A helical surface studded with acids poses an awkward chemical problem. Its few greasy and aromatic patches are small and sit among glutamates, so a binder must cover the apolar parts while giving the carboxylates either a hydrogen-bonding partner or a positive charge. The target here is the small subunit of exodeoxyribonuclease VII from a Clostridiaceae bacterium, and the binder is a nanobody. Both the structures and the binding outcomes below are computed, not measured, so each effect is a prediction.

Target sequence: MKKEKSKLEELIIDKEPESFQKALDEIAKIVDELESTQNDLERSVKLFKRGSFLNKWAEAYLNEMEEEIKKITDSEV

Starting nanobody: QVQLVESGGGLVRTGGSLRLSCAASGSGIGRYARKWYRQAPGLQREWIATIFSTGGTVYASSVEGRFTGSRENEETVYLYLNNLEPEDTAVYYCEVPNPKTGVSYWGQGTQVTVSS

Numbering runs sequentially along each chain as shown. In the starting model, the binder's F52 lies against the target's A60, Y61 and E64. Binder S53 and T54 hydrogen-bond to target E64, and binder V58 covers target W57. Around the edge, binder K35 pairs with target E16, binder E64 with target K56, and binder W47 rests on target D14, E16 and F53. The starting nanobody is the first incumbent.

## Trial 1: F52M

Regarding the target, the F52M variant is predicted to be a worse binder than the incumbent, which stays in place. F52, in CDR2, covers the target's A60, Y61 and E64. M52 still reaches A60 and E64 but loses Y61. A likely reason is that the flexible thioether replaces an aromatic ring poorly beside a tyrosine.

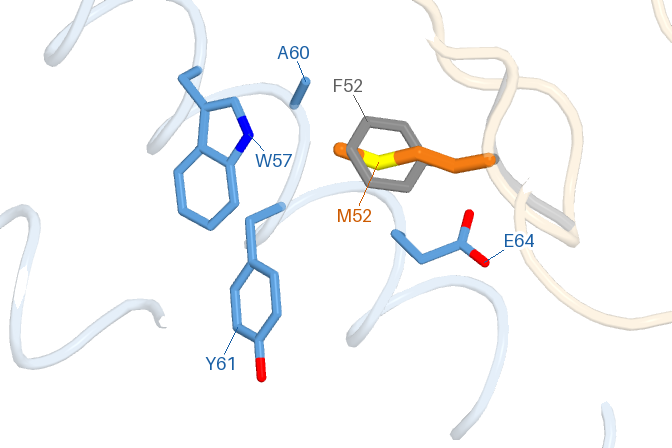
F52M beside target W57, A60, Y61 and E64, with the old side chain in gray, the new one in orange and the target's residues in blue. Here and below, any dashes link polar atoms that lie close in one sampled model; some don't hold up in repeat predictions, and the text doesn't count them.

## Trial 2: F52L with G55V

In the model, F52L together with G55V renders the binder far less sticky toward the target, and the incumbent is kept. F52 fills the apolar patch, while G55, also in CDR2, only grazes target E64. With both edits, neither residue has a dependable placement. Leucine is smaller than phenylalanine and valine is bulkier than glycine; either change could be to blame, and this trial cannot separate them.

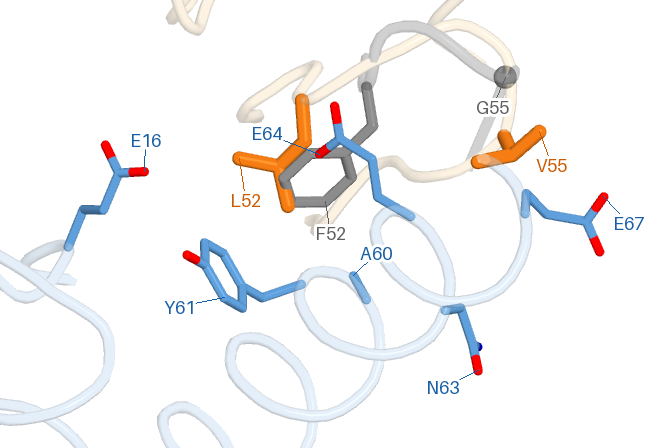
F52L and G55V near target E16, A60, Y61, N63, E64 and E67.

## Trial 3: F52D

The F52D variant is predicted to bind far less strongly, so the incumbent remains. The ring that covered target A60, Y61 and E64 gives way to a short acid, and the model no longer settles on a reliable arrangement. The inference is simple: a negative charge probably suits neither the apolar patch nor the neighboring glutamate.

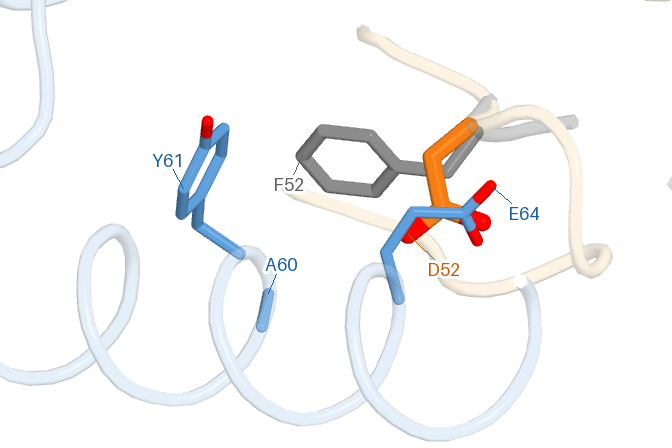
F52D laid onto the earlier design's pose, with target A60, Y61 and E64.

## Trial 4: T54E

The T54E variant: no gain, no loss, by prediction, and the incumbent is unchanged. T54, in CDR2, hydrogen-bonds to target E64 through both backbone and side chain, and touches E67 and E68. E54 keeps the backbone bond and reaches further, forming a salt bridge with target K71. It also sets a like charge near target E64, and binder S53 loses its side-chain bond there. Attraction and repulsion plausibly cancel.

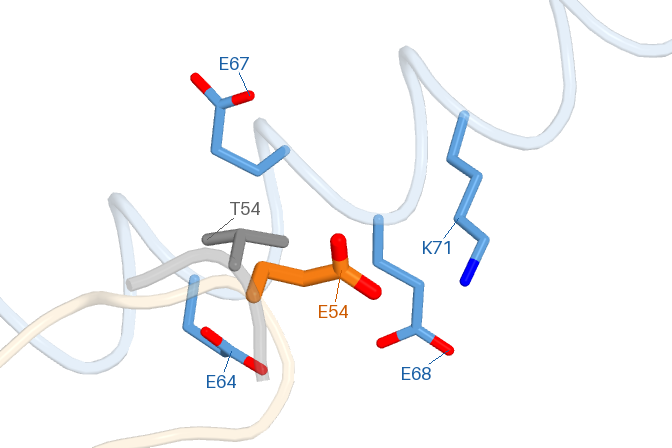
T54E among target E64, E67, E68 and K71.

## Trial 5: F52V

Regarding the target, the F52V variant is predicted to be a far worse binder than the incumbent, which holds its place. Valine is apolar, as the site seems to ask, but much shorter than phenylalanine. The contacts with target A60, Y61 and E64 cannot be confidently modeled any more, perhaps because the side chain is too small to cover the patch.

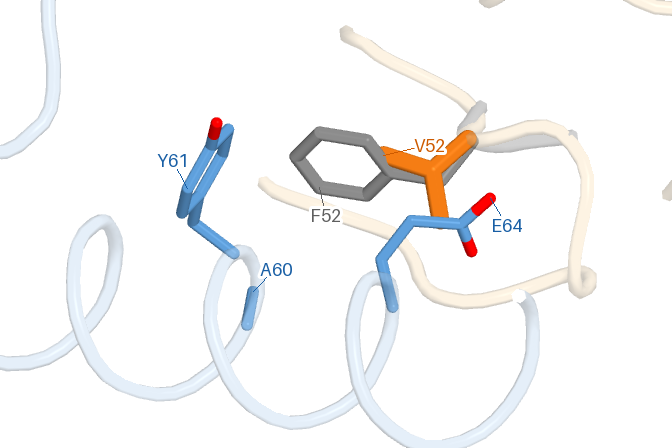
F52V laid onto the earlier design's pose, with target A60, Y61 and E64.

## Trial 6: T54K with V58M

In the model, T54K together with V58M renders the binder far less sticky toward the target; the incumbent stays. T54 lies among target E64, E67 and E68, where a lysine might look welcome, and V58 covers target W57. Neither new side chain is placed with confidence. The contacts do not explain the loss, and the two edits cannot be told apart.

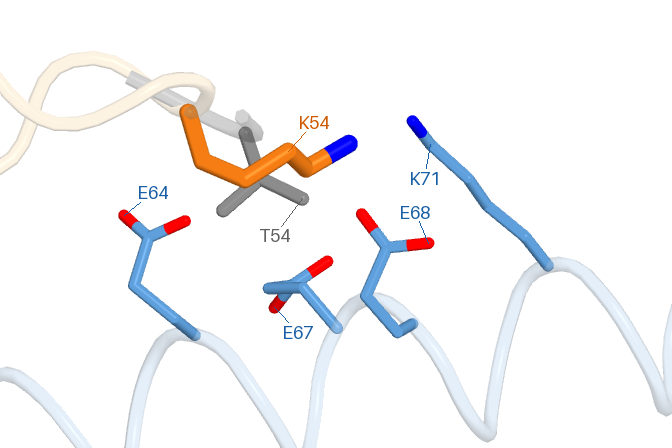
T54K, from the paired edit with V58M, near target E64, E67, E68 and K71.

## Trial 7: G56A

The G56A variant is predicted to bind less strongly, and the incumbent is retained. G56, in CDR2, makes only slight contact with target E64. Alanine adds a single methyl group, which can offer that carboxylate no hydrogen bond, and its placement is uncertain. Why so small an edit should cost binding in the prediction is not clear from the contacts.

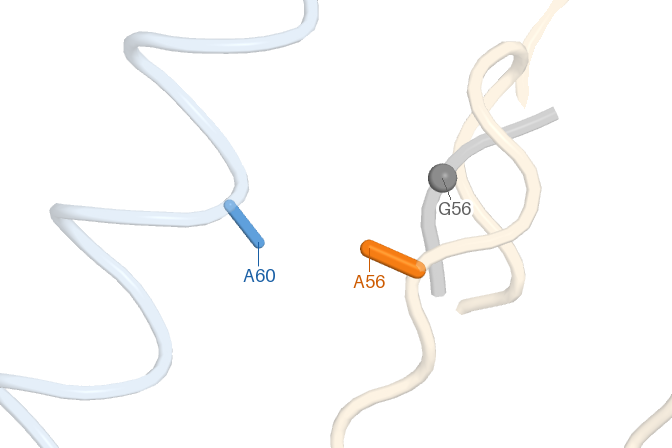
G56A near target A60.

## Trial 8: K35R with T50I

The K35R and T50I variant: drop; it is predicted to bind the target far worse, and the incumbent goes on. K35, in CDR1, forms a salt bridge with target E16, and T50, in CDR2, hydrogen-bonds to the same residue. Arginine keeps the positive charge, whereas isoleucine cannot hydrogen-bond through its side chain. That lost polarity is a plausible cause, but the trial does not isolate it from the arginine.

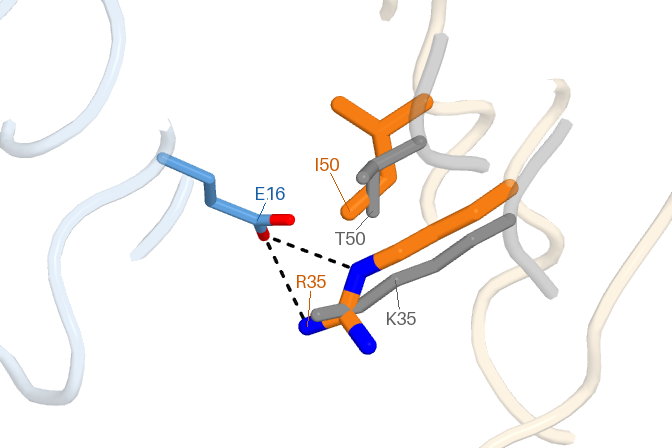
K35R and T50I around target E16.

## Trial 9: F52Y

Regarding the target, the F52Y variant is predicted to be a far worse binder than the incumbent, which remains. Tyrosine keeps the aromatic ring that covered target A60, Y61 and E64 and adds only a hydroxyl, yet the model loses its confident arrangement. The added polar group may be poorly accommodated in this patch.

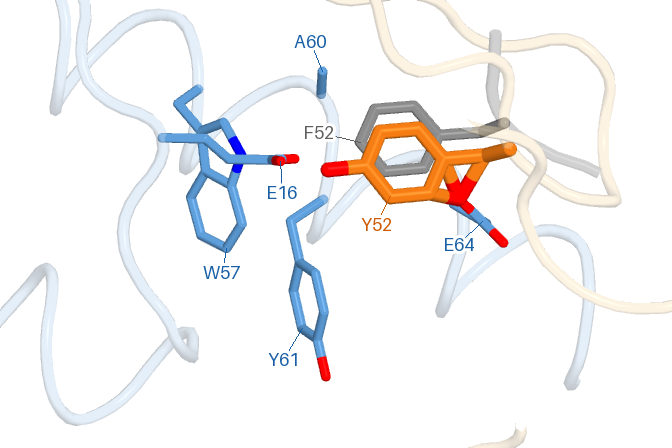
F52Y near target E16, W57, A60, Y61 and E64.

## Trial 10: T54M

In the model, T54M renders the binder stickier toward the target, and this variant becomes the incumbent. T54's side chain gives up its hydrogen bond to target E64, though the backbone bond at this position persists. M54 still covers target E64, E67 and E68 and now also reaches K71. The longer, uncharged side chain probably gains contact without the like-charge penalty that a glutamate brings.

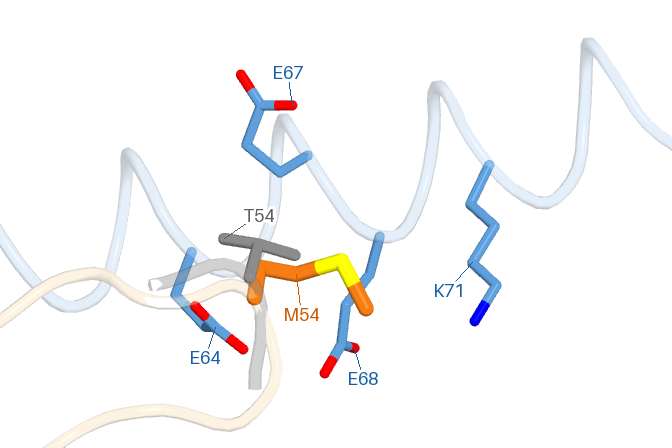
T54M across target E64, E67, E68 and K71.

## Trial 11: F52M, on the new incumbent

Here too, the F52M variant is predicted to bind less strongly, so the incumbent with M54 stays. In that design F52 touches target A60 and E64, and M52 keeps both. Nearby, binder V58 gains target F53 while M54 loses target E68. The exchange looks nearly even, so the loss of the aromatic ring is again the likelier cause.

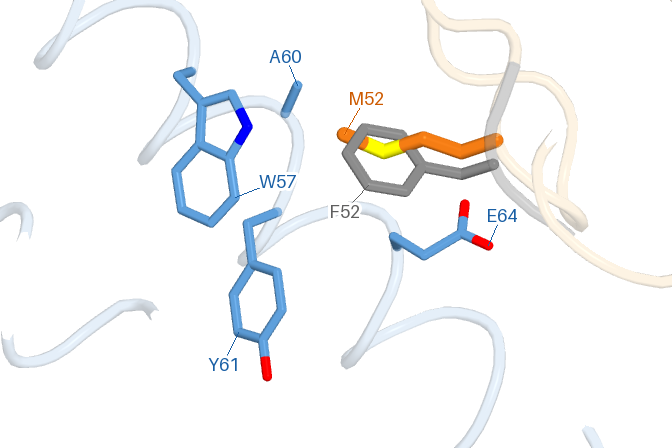
F52M beside target W57, A60, Y61 and E64.

## Trial 12: T57E

The T57E variant: drop; it is predicted to bind the target far worse, and the incumbent is unchanged. T57, in CDR2, has only a faint contact with target A60, and E57 has no reliable placement. An added negative charge facing a surface rich in glutamates is a reasonable suspect, since there was little contact to lose.

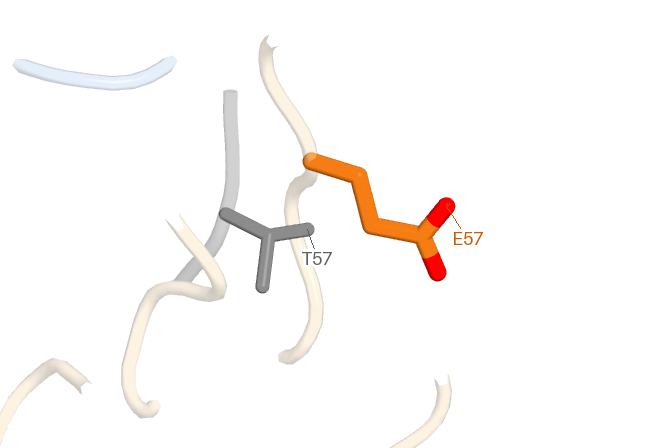
T57E, with no target residue close enough to be drawn.

## Trial 13: F52L

Regarding the target, the F52L variant is predicted to be a worse binder than the incumbent, which is kept. L52 touches the same target residues as F52, A60 and E64, so the list of contacts alone does not account for the drop. Leucine's smaller, non-aromatic side chain may simply cover them less well.

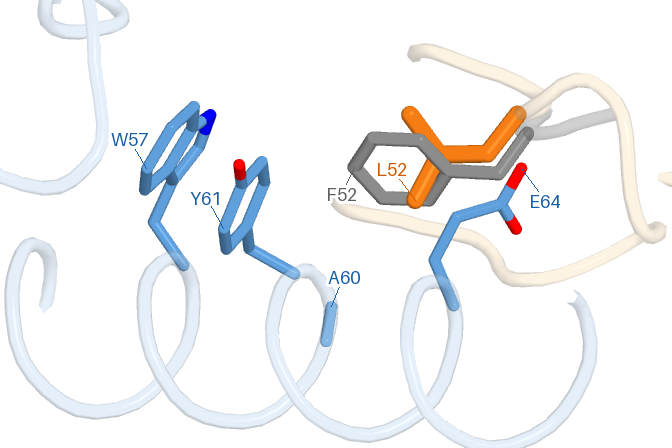
F52L beside target W57, A60, Y61 and E64.

## Trial 14: A33W with F52M

In the model, A33W together with F52M renders the binder stickier toward the target, and the pair becomes part of the new incumbent. A33, in CDR1, has no steady contact, whereas W33 covers target W57 and Y61. M52 touches target A60, Y61 and E64, and binder V58 gains F53. F52M alone was predicted to be harmful on the previous incumbent, so the gain appears to depend on W33, whose large aromatic side chain may supply what F52 had provided. W33 without M52 remains untested.

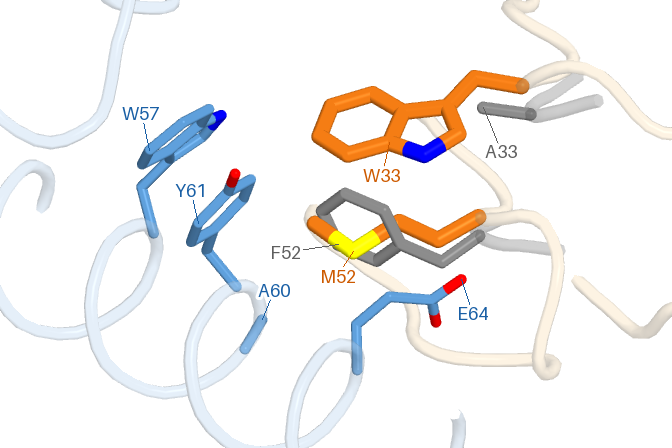
A33W and F52M around target W57, A60, Y61 and E64.

## Trial 15: G56N

The G56N variant is predicted to bind more strongly, and it becomes the incumbent. Where G56 only grazed target E64, N56 touches A60, N63 and E64 and hydrogen-bonds to E64. Binder M54 lets go of target K71. A neutral, polar side chain plausibly suits a carboxylate, offering what alanine's methyl could not.

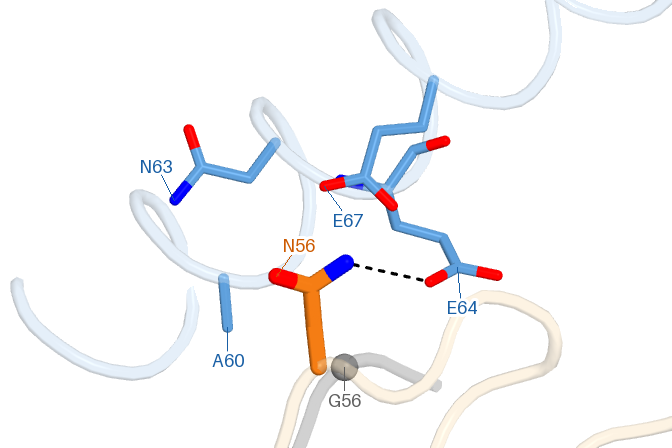
G56N near target A60, N63, E64 and E67.

## Trial 16: Y59W

The Y59W variant: no gain, no loss, by prediction, and the incumbent stays. Y59, in CDR2, has only marginal contact with target F53, and W59 has the same. Exchanging one large aromatic side chain for another at the rim seems to change little.

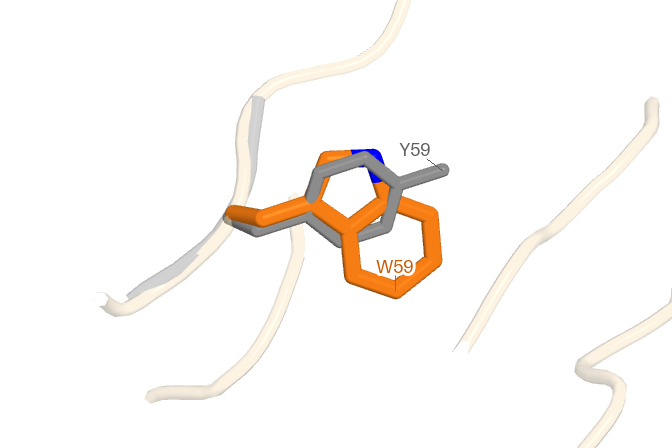
Y59W, with no target residue close enough to be drawn.

## Trial 17: G55Y

Regarding the target, the G55Y variant is predicted to be a worse binder than the incumbent, which is retained. Despite its size, Y55 makes no more than the slight contact with target E64 that G55 had. Binder M54 regains target K71, but V58 loses F53. The bulky side chain seems to disturb its neighbors without earning a firm contact of its own.

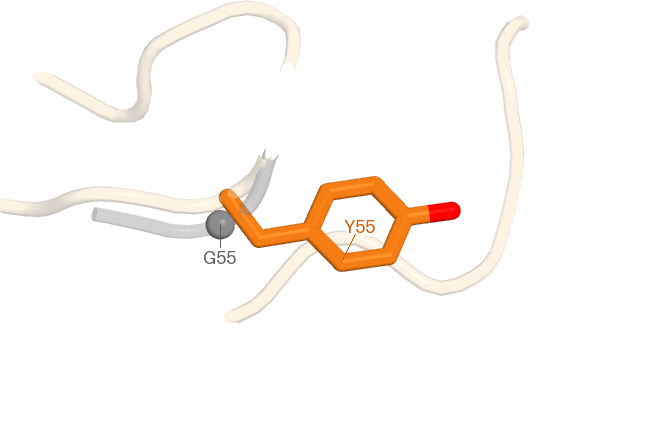
G55Y, with no target residue close enough to be drawn.

## The final design

The best design overall is the incumbent from the G56N trial, carrying A33W, F52M, T54M and G56N. It is predicted to bind far better than the starting nanobody.

Final nanobody: QVQLVESGGGLVRTGGSLRLSCAASGSGIGRYWRKWYRQAPGLQREWIATIMSMGNTVYASSVEGRFTGSRENEETVYLYLNNLEPEDTAVYYCEVPNPKTGVSYWGQGTQVTVSS

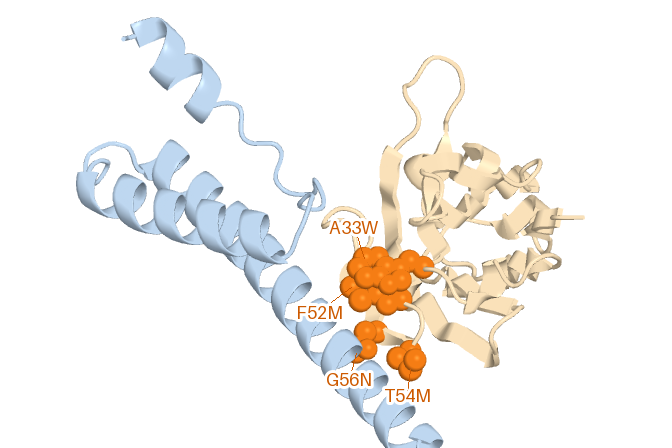
The whole final complex, with the target in pale blue, the binder in pale orange and the side chains that differ from the start as orange spheres.

## What this target wants from a binder

The predictions favor a broad apolar contact with the target's W57, A60 and Y61. Binder position 52 should be large and free of charge: phenylalanine serves best while position 33 is alanine, and methionine works alongside W33. Leucine, valine, aspartate and tyrosine all fare worse at 52 in the settings tried, though leucine was never tested beside W33.

Around target E64, the predictions favor neutral partners. Methionine at 54 adds reach, and asparagine at 56 adds a hydrogen bond, while alanine there does not help. Extra acids deserve caution: glutamate at 57 is predicted to be costly, and at 54 it gains nothing even with a salt bridge to target K71. Lysine at 54 is unproven, having been tried only with V58M.

Glycine is the safer choice at 55, as tyrosine there is predicted to weaken binding. K35 and T50, which both engage target E16, are best left alone, although only their joint replacement was tried.